# Mutating an antibody against human FAM13B

An arginine stands out on a helical face of human FAM13B, where loops from both chains of a designed antibody Fv meet around it. Arginine offers a charged tip for hydrogen bonds and a long stem for aromatic rings to lie against, and the starting design uses both. All structures and outcomes here are computed rather than measured, so real binding may differ.

Target sequence: IPLDELQQGGHPDNEVPFIVRHVVDYIEEHGGLEQQGLFQVNGNAETVEWLRQRYDSGEEVDLVKEADVPSAISLLRFFLQELPEPVIPGSLHIHLMQLSQDYNNEDEFGRKLRFLLQQLPPVNYSLLKFLCRFLANVASHHEEIWSANSLAAVFGPDVFHIYTDVEDMKEQEIVSRIMAGLLENYYEFF

Starting design: VH: QVQLVESGGGVVQPGRSLRLSCTASGFTFSSYGMHWVRQAPAKGLEWVATIWYDGSNKQYADSVKGRFTFSRDNSQDTLYLQLNSLRPEDTAVYYCARDQYEDHWAPYAFDIWGQGTMVTVSS VL: AIRMTQSPSSFSASTGDRVTITCRASQGISSYVAWYQQKSGKAPKFLIYAASTLQSGVPSRFSGSGSGTDFTLTINSLQSEDFATYYCQQYYSYPWTFGQGTRVEIT

The two are predicted to dock like this:
Amino acid sequence: IPLDELQQGGHPDNEVPFIVRHVVDYIEEHGGLEQQGLFQVNGNAETVEWLRQRYDSGEEVDLVKEADVPSAISLLRFFLQELPEPVIPGSLHIHLMQLSQDYNNEDEFGRKLRFLLQQLPPVNYSLLKFLCRFLANVASHHEEIWSANSLAAVFGPDVFHIYTDVEDMKEQEIVSRIMAGLLENYYEFF
Amino acid sequence: QVQLVESGGGVVQPGRSLRLSCTASGFTFSSYGMHWVRQAPAKGLEWVATIWYDGSNKQYADSVKGRFTFSRDNSQDTLYLQLNSLRPEDTAVYYCARDQYEDHWAPYAFDIWGQGTMVTVSS
Amino acid sequence: AIRMTQSPSSFSASTGDRVTITCRASQGISSYVAWYQQKSGKAPKFLIYAASTLQSGVPSRFSGSGSGTDFTLTINSLQSEDFATYYCQQYYSYPWTFGQGTRVEIT
């Protein structure tokens, strides 16, 4: 379901979809984020699919009773992956790839990235801001285990819908650098 | 010679509409981002809108968002600014301006300006 | 929005004078500043970009400086054609904003 339809159907303006807020709140409250590899471990596939169907139908979900942190993380990532358009739409990808020309000019890289974020639909911007705040907090509070770079490598593909395949590996490097920059400099961009 | 020529200004009542045009010549129009900037009588410059070289993205000042629509026709080297629901505070000379660099989506400075067209919104 | 504040608002000067106009940004904008000259009844004319780089065809008596928040336009020997209003503009972040203008008048 497109992001603009999810927001219109359930929550006030400038809010993220309920599933995202609920899952992120659960992950933050129930911890275990100090475990190495936690964001790279898949939750139980049957559990994740069953929870997803219940959120889609509008049923109440008690994550404390019915999930664990790996399943909540998987559910969040699956939500990002299943959007009809990525959080950062394909229409911007050509220009995002061109940011590689400015790797050695931090001011210009940041200026152009900020400009591209201003092109996002409001609902996409709100979701990106919420997600980046969550991930930046993880990086700052668990820095011995989670760096901005490591979280960007996990969530960057989900935010852009750019994964390892026949496409240029250079695209994944650029995506990770953009995502890491957003996490490291959160308040500069949001 | 590089030139931008605006047209379509006039005197209208509040709530009415106008369509401004800007015709470009002397350069590869489809390679440049373009802007509208306005200047109320005896006032400073105010940015109004920006359009990418290919027309795929547009940005508007908050004061005109939802009322003004910026478009371009690269086959005719022409910009359009549709001014809807006009208010007295929209009274200004409207300039079109060219972004500084070819083949660029990120805005820079405005290197070529037209002479402007006057829009007056009054009862 | 990034506010650009120019000073002075106006002043009188004579041909041959050294003139300095300042522009202050409400936040750091690196060197993403342009300067324009506007004569009464005419369109603005592009003078300087990147805080200090002169546009082709602009006389060398014009110069710009600054980085961060404080920027200066200098005219080193004012000529009769330089009496005009001058605007700074930031192009660091949307929305693009101009200073309120500085009018240079003949004494």
């Amino acid at each position: 379901i497109p992001l603009d339809e999810l927001q219109q159907g359930g929550h006030p303006d400038n809010e993220v979809p309920f599933i995202v807020r609920h899952v992120v709140d659960y992950i933050e409250e129930h911890g275990g984020l100090e475990q190495q590899g936690l964001f790279q471990v898949n939750g139980n596939a049957e559990t994740v699919e069953w929870l997803r169907q219940r959120y889609d139908s509008g049923e109440e979900v008690d994550l404390v009773k019915e999930a664990d942190v790996p399943s909540a993380i998987s559910l969040l990532r699956f939500f990002l992956q299943e959007l009809p358009e990525p959080v950062i739409p394909g229409s911007l990808h050509i220009h995002l790839m061109q940011l590689s020309q400015d790797y050695n000019n931090e001011d210009e890289f940041g200026r152009k990235l900020r400009f591209l974020l201003q092109q996002l639909p409001p609902v996409n911007y709100s979701l990106l801001k919420f997600l980046c705040r969550f991930l930046a907090n993880v990086a700052s509070h668990h820095e011995e285990i989670w760096s901005a770079n490591s979280l960007a490598a996990v969530f960057g593909p989900d935010v852009f819908h750019i994964y390892t395949d026949v496409e240029d590996m250079k695209e994944q490097e650029i995506v990770s650098r953009i995502m890491a920059g957003l996490l490291e400099n959160y308040y500069e961009f949001f | 010679q590089v030139q931008l020529v605006e047209s379509g200004g006039g005197v209208v009542q509040p709530g009415r509409s106008l369509r401004l045009s800007c015709t470009a010549s002397g350069f590869t129009f489809s390679s440049y981002g373009m802007h509208w900037v306005r200047q109320a009588p005896a006032k400073g410059l105010e940015w109004v809108a920006t359009i990418w070289y290919d027309g795929s993205n547009k940005q508007y000042a908050d004061s005109v968002k939802g009322r003004f629509t910026f478009s371009r026709d690269n086959s005719q080297d022409t910009l359009y600014l549709q001014l809807n629901s006009l208010r007295p505070e929209d009274t200004a000379v409207y300039y079109c301006a060219r972004d500084q660099y070819e083949d660029h989506w990120a805005p820079y400075a405005f290197d070529i300006w037209g002479q402007g067209t006057m829009v007056t919104v009054s009862s | 929005a990034i506010r650009m504040t120019q000073s002075p608002s106006s002043f009188s000067a004579s041909t041959g004078d050294r003139v300095t106009i300042t522009c202050r940004a409400s936040q750091g904008i690196s060197s993403y500043v342009a300067w324009y000259q506007q004569k009464s009844g005419k369109a603005p004319k592009f003078l300087i970009y990147a805080a200090s780089t002169l546009q082709s065809g602009v006389p060398s008596r014009f110069s710009g400086s600054g980085s961060g928040t404080d920027f200066t336009l200098t005219i080193n020997s004012l000529q009769s054609e330089d009496f005009a209003t001058y605007y700074c503009q930031q192009y660091y972040s949307y929305p693009w904003t101009f200073g309120q203008g500085t009018r240079v008048e003949i004494t």

Binder residues carry H: for the heavy chain or L: for the light chain, and target residues have no prefix. Numbering is sequential along each chain and follows no antibody scheme.

The arginine, Arg111, contacts H:Tyr108 and L:Tyr32 and forms hydrogen bonds with the backbones of H:Pro107 and L:Tyr91. CDR-L1 meets the acidic Asp107 and Glu108, while CDR-H2 reaches Gln118 and Gln119. In CDR-H3, H:Trp105 rests against His95, Lys112, Phe115 and Leu116. Each variant is built on the running best and compared with it.

## Variant 1: H:N57L

The CDR-H2 mutation H:N57L is computed to be about neutral. H:Asn57 only grazes Gln119, whereas the nonpolar leucine lies against both Gln119 and His95. H:Tyr53 also reaches His95 and H:Trp105 reaches Leu99, but H:Trp52 loses contact with His95, Phe115 and Gln119. Packing seems to be redistributed with little net gain, and the starting design remains the running best.

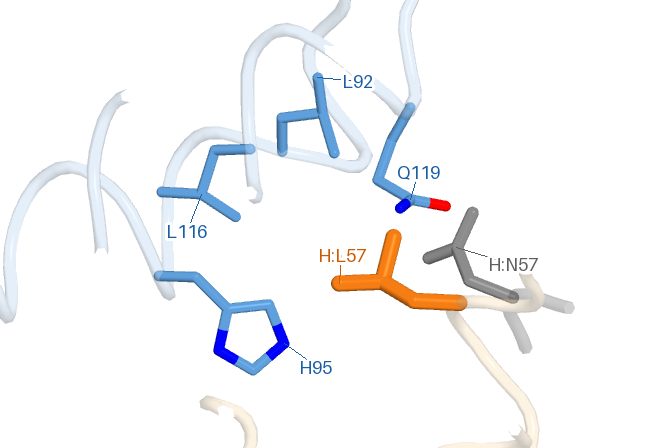
H:N57L is shown with Leu92, His95, Leu116 and Gln119, with the old side chain in gray, the new one in orange and target residues in blue. Only one of the repeated predictions is pictured each time, with dashes for its possible hydrogen bonds; the description keeps to bonds found in a majority of the models.

## Variant 2: H:Y108D

In CDR-H3, H:Y108D is expected to make little difference. The tyrosine both packs against and hydrogen-bonds to Glu108 and Arg111. Aspartate replaces all this with a salt bridge to Arg111, and nearby H:His104 engages Lys112. Charge pairing plausibly makes up for the lost ring without surpassing it, and the tyrosine stays.

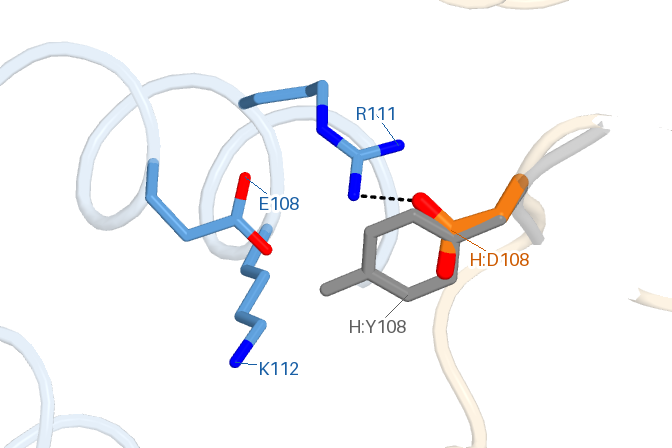
H:Y108D is shown with target residues Glu108, Arg111 and Lys112.

## Variant 3: H:H104E

H:H104E, also in CDR-H3, is expected to help. The histidine makes only glancing contact with Lys112, while glutamate forms a salt bridge with it. The adjacent H:Trp105 also gains contact with Leu99. A carboxylate is a natural partner for a positive lysine, unlike the mostly neutral histidine, which likely explains the benefit. This variant becomes the running best.

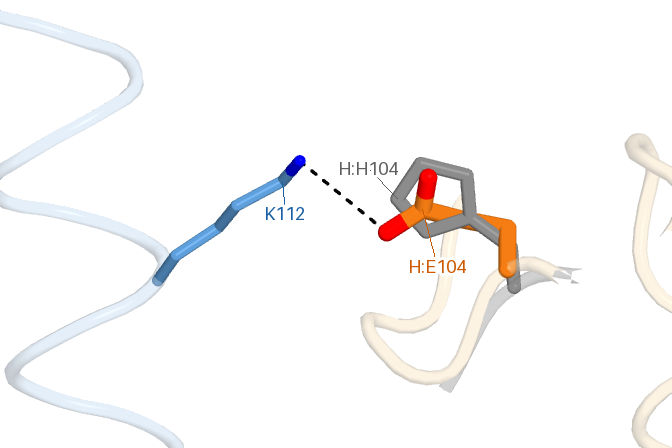
H:H104E is shown beside target Lys112.

## Variant 4: H:N57L, H:E104H and L:W96L

Together, H:N57L, the reversion H:E104H and L:W96L are computed to be highly favorable. H:Leu57 trades asparagine's hydrogen bond to Gln119 for packing that extends to His95, and H:His104 gives up the Lys112 salt bridge. In CDR-L3, L:Leu96 touches Phe115, as the tryptophan does before mutation. Elsewhere, L:Tyr94 gains contact with Phe115 and the H:Lys58 backbone bonds to Gln119, while H:Trp52 leaves Phe115 and Leu116 and H:Gln59 loses its bond to Gln119.

This sequence differs from the neutral variant 1 only by L:W96L, which points to that mutation as the source of the gain. A smaller hydrophobic side chain may let the loops settle better around Phe115, though the contacts alone do not explain so large an effect. All three mutations carry forward.

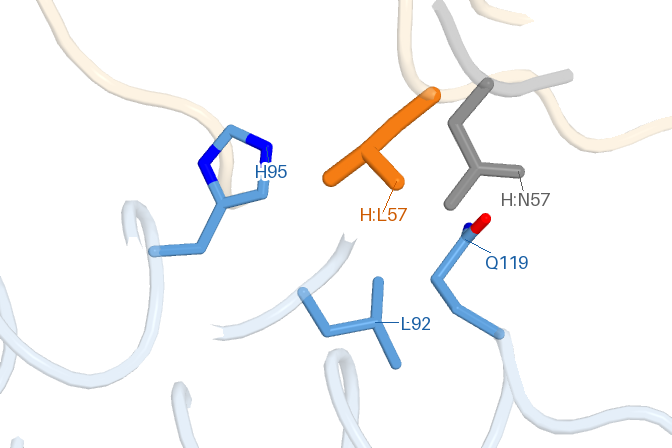
H:N57L is shown with target residues Leu92, His95 and Gln119.

## Variant 5: H:S56Y

No clear change is expected from H:S56Y. The CDR-H2 serine hydrogen-bonds to His95, whereas the bulkier tyrosine finds no lasting partner on the target. The backbone bond from H:Lys58 to Gln119 also disappears. Neither bond appears essential, and the running best keeps its serine.

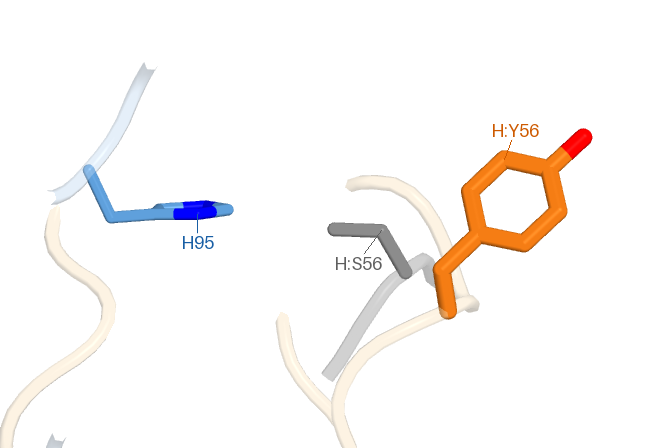
H:S56Y is shown with target His95.

## Variant 6: H:K58Q and L:Y32N

Pairing H:K58Q with L:Y32N is expected to hurt badly. In the running best, H:Lys58 bonds to Gln119 through its backbone, while L:Tyr32 lies against Asp107 and Arg111 and hydrogen-bonds to Glu108. The variant cannot be placed reliably on the target, so its new contacts are unknown.

Glutamine could keep a backbone bond, but asparagine lacks tyrosine's reach and flat surface. That makes L:Y32N the likelier cause, although neither mutation is tested alone. Both are discarded.

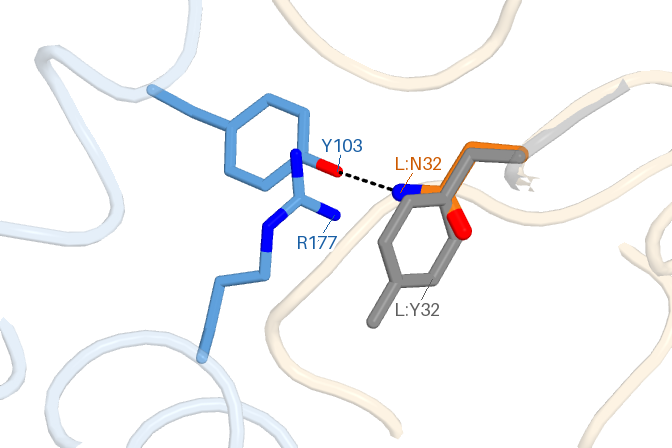
L:Y32N is shown with target Tyr103 and Arg177, with the old binder superimposed on the new pose.

## Variant 7: H:L57N, H:H104E and L:S93D

The combination of H:L57N, H:H104E and L:S93D is computed to be roughly neutral. H:Asn57 keeps contact with Gln119 but not His95, and H:Glu104 restores the salt bridge to Lys112. In CDR-L3, where serine simply touches Arg114, L:Asp93 adds a salt bridge to it and a hydrogen bond to Gln118.

However, L:Tyr92 and L:Tyr94 lose their own hydrogen bonds to Arg114 and Gln118, and H:Lys58 loses its bond to Gln119. The new polar contacts may largely replace existing ones. The running best is unchanged.

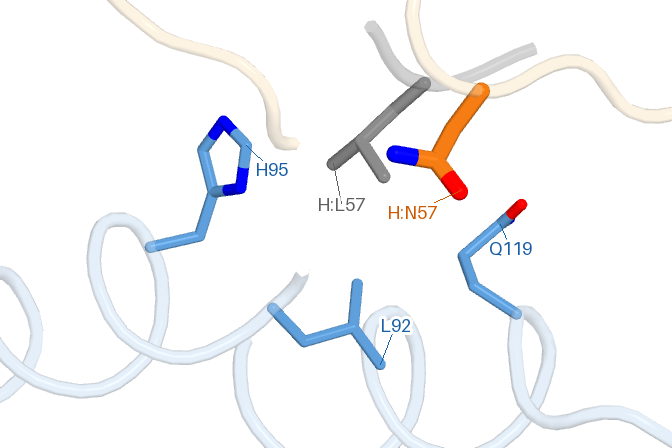
H:L57N is shown with target residues Leu92, His95 and Gln119.

## Variant 8: H:H104E and L:S31K

H:H104E with L:S31K is expected neither to help nor to hurt. Glutamate again turns a marginal contact with Lys112 into a salt bridge. In CDR-L1, neither L:Ser31 nor its lysine replacement holds on to the target, but the neighboring L:Tyr32 exchanges a hydrogen bond to the Glu108 backbone for one to Asp107. The pair is not carried forward.

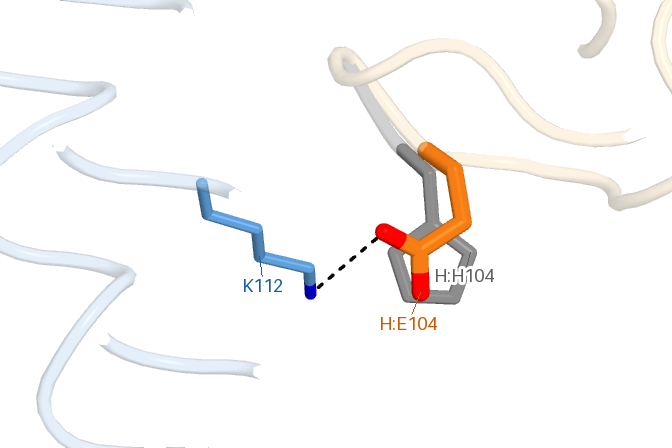
H:H104E is shown with Lys112 of the target.

## Variant 9: H:H104E

On its own, H:H104E is computed to be slightly favorable. Histidine's faint contact with Lys112 becomes a salt bridge, with no other contact changing. The direction agrees with variant 3, and a benefit this small could be masked by the accompanying mutations in variants 7 and 8. H:Glu104 joins H:Leu57 and L:Leu96 in the running best.

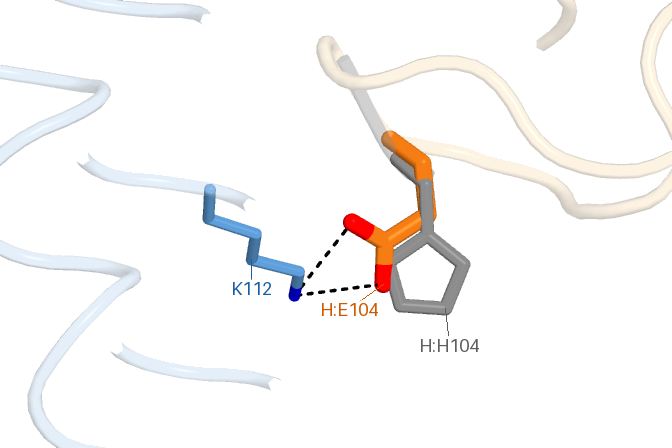
Target Lys112 is drawn alongside H:H104E.

## Variant 10: H:S56H and H:L57N

The adjacent mutations H:S56H and H:L57N are expected to help a little. H:Ser56 now only brushes His95, and histidine in its place makes no stable target contact. H:Asn57 replaces leucine's packing against His95 and Gln119 with a hydrogen bond to Gln119. Around them, H:Asp54 bonds to His95, H:Gln59 bonds to Gln119 and H:Trp52 leans on Gln119, while H:Trp105 loses Leu99.

A hydrogen-bond network plausibly suits these polar target side chains, but the credit cannot be divided between the mutations. Both enter the running best.

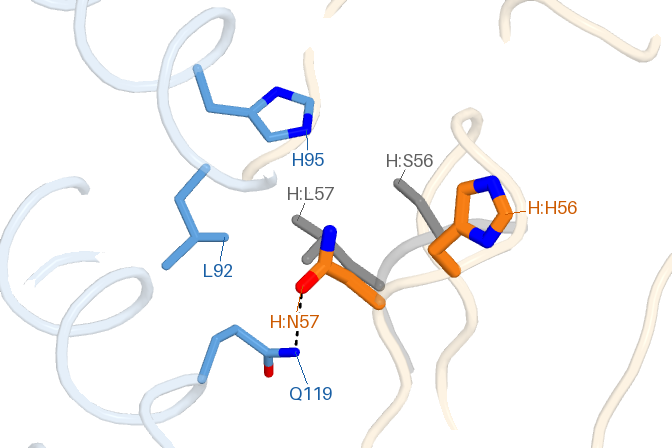
H:L57N and H:S56H are shown with target residues Leu92, His95 and Gln119.

## Variant 11: L:Y32R, L:Y92Q and L:Y94S

The tyrosine replacements L:Y32R, L:Y92Q and L:Y94S are computed to be strongly unfavorable. Before mutation, L:Tyr32 engages Asp107, Glu108 and Arg111, L:Tyr92 holds Arg114, and L:Tyr94 covers Phe115 and Gln118. Afterward, the prediction gives no trustworthy arrangement of the complex.

The substitutes can all form hydrogen bonds, so the loss of ring packing is a reasonable explanation, perhaps with repulsion between L:Arg32 and Arg111. No single mutation can be blamed, and the tyrosines are retained.

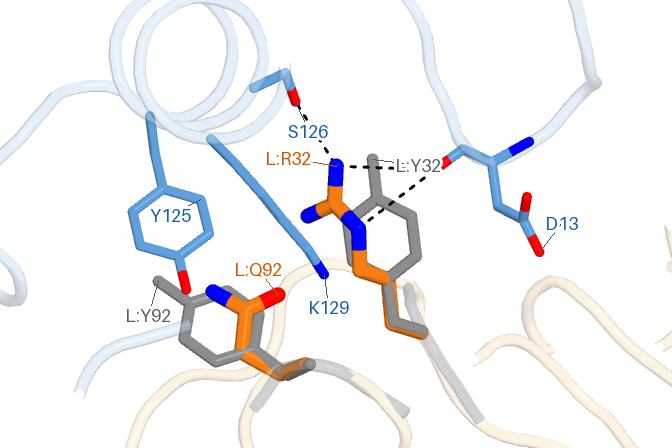
L:Y32R and L:Y92Q are shown with target Asp13, Tyr125, Ser126 and Lys129, with the old binder superimposed on the new pose.

## Variant 12: H:H56Y, H:Q100T and H:E102P

Little net effect is computed for H:H56Y, H:Q100T and H:E102P. None of these positions, the first in CDR-H2 and the others in CDR-H3, contacts the target consistently before or after mutation. Their neighbors do shift: H:Trp52 reaches Leu92, H:Tyr53 reaches His95 and the H:Asp103 backbone bonds to Gln98, while H:Trp105 leaves Leu116. The loops seem to tolerate the changes, even the rigid proline, but the running best stands.

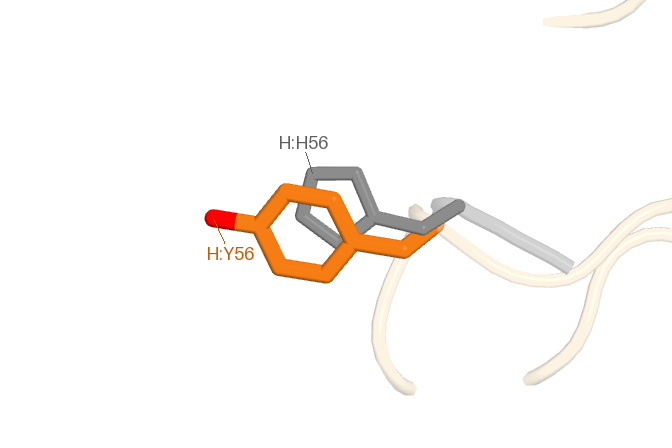
H:H56Y is shown with no target residue close enough to be drawn.

## Variant 13: H:H56Y, H:E102P and H:E104H

Combining H:H56Y and H:E102P with H:E104H is expected to hurt. The first two positions again lack steady target contact, while histidine reduces the Lys112 salt bridge to a light touch. H:Tyr53 gains contacts with His95 and H:Trp105 with Phe115, but H:Trp52 loses His95 and Gln119, and H:Asp54 loses its bond to His95.

Since variant 12 tolerates the two shared mutations, the lost salt bridge is the likeliest cause. The comparison is imperfect because that variant also carries H:Q100T. None of the mutations is kept.

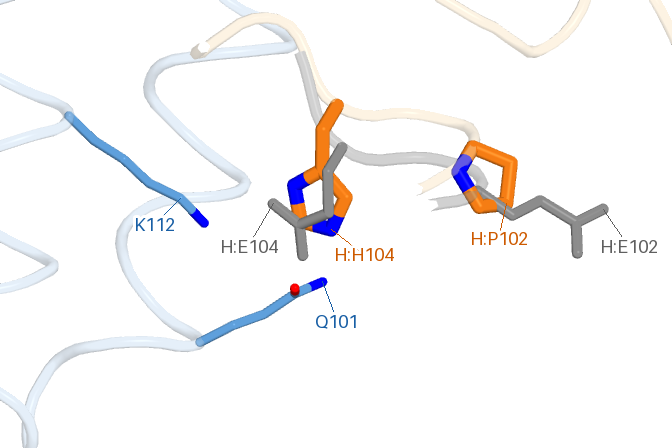
H:E104H and H:E102P are shown with target Gln101 and Lys112.

## Variant 14: H:W105Y

H:W105Y is computed to leave the design about level. Like tryptophan, tyrosine rests against His95, Lys112 and Leu116, but its hydrogen bond goes to the Lys112 backbone instead of Gln98. H:Tyr53 gains contact with His95, and H:Ala106 with Phe115. Either aromatic side chain appears able to cover this patch, and the tryptophan stays.

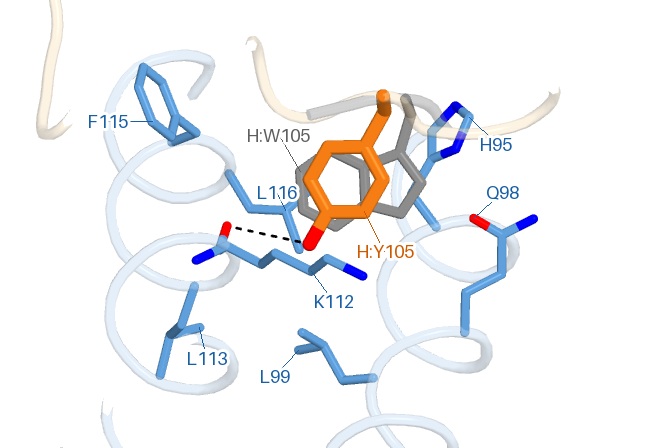
H:W105Y is shown among target residues including His95, Gln98, Lys112, Phe115 and Leu116.

## The final design

The best design overall is variant 10, which differs from the start by H:S56H, H:H104E and L:W96L. It is computed to be far more favorable than the starting design, and its interface is predicted with confidence.

Final sequence: VH: QVQLVESGGGVVQPGRSLRLSCTASGFTFSSYGMHWVRQAPAKGLEWVATIWYDGHNKQYADSVKGRFTFSRDNSQDTLYLQLNSLRPEDTAVYYCARDQYEDEWAPYAFDIWGQGTMVTVSS VL: AIRMTQSPSSFSASTGDRVTITCRASQGISSYVAWYQQKSGKAPKFLIYAASTLQSGVPSRFSGSGSGTDFTLTINSLQSEDFATYYCQQYYSYPLTFGQGTRVEIT

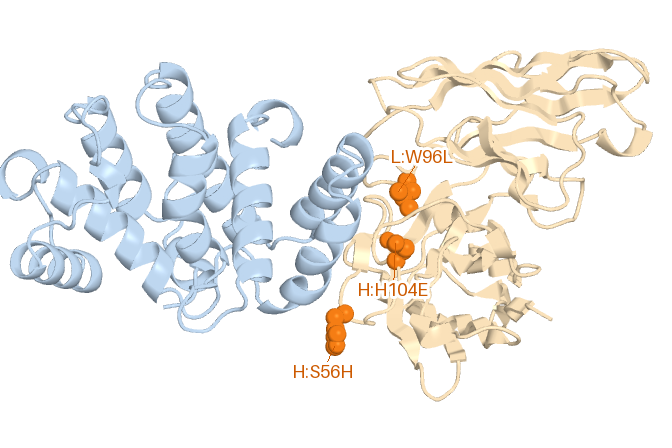
The whole final complex is shown with the target in pale blue, the binder in pale orange and the side chains changed by H:S56H, H:H104E and L:W96L as orange spheres.

## What FAM13B wants from a binder

The predictions favor aromatic side chains that both pack and hydrogen-bond along these helices. L:Tyr32 and H:Tyr108 serve Glu108 and Arg111, L:Tyr92 serves Arg114, and L:Tyr94 serves Phe115 and Gln118. H:Trp105 covers His95, Lys112 and Leu116. There is some latitude, since tyrosine can stand in for H:Trp105 and aspartate for H:Tyr108.

Beside Phe115, the predictions prefer the compact, hydrophobic L:Leu96 to tryptophan, apparently the largest gain. Opposite Lys112, they more modestly favor the acidic H:Glu104. At His95 and Gln119, H:Trp52 supplies packing and H:Asp54, H:Asn57 and H:Gln59 supply hydrogen bonds, although leucine in place of H:Asn57 is also acceptable.

The predictions argue most strongly against stripping tyrosines from the light-chain contact surface: both variants that lose a reliable pose replace L:Tyr32, though always alongside other mutations. They also give little reason to add a contact that displaces a neighbor's bond to the same target residue.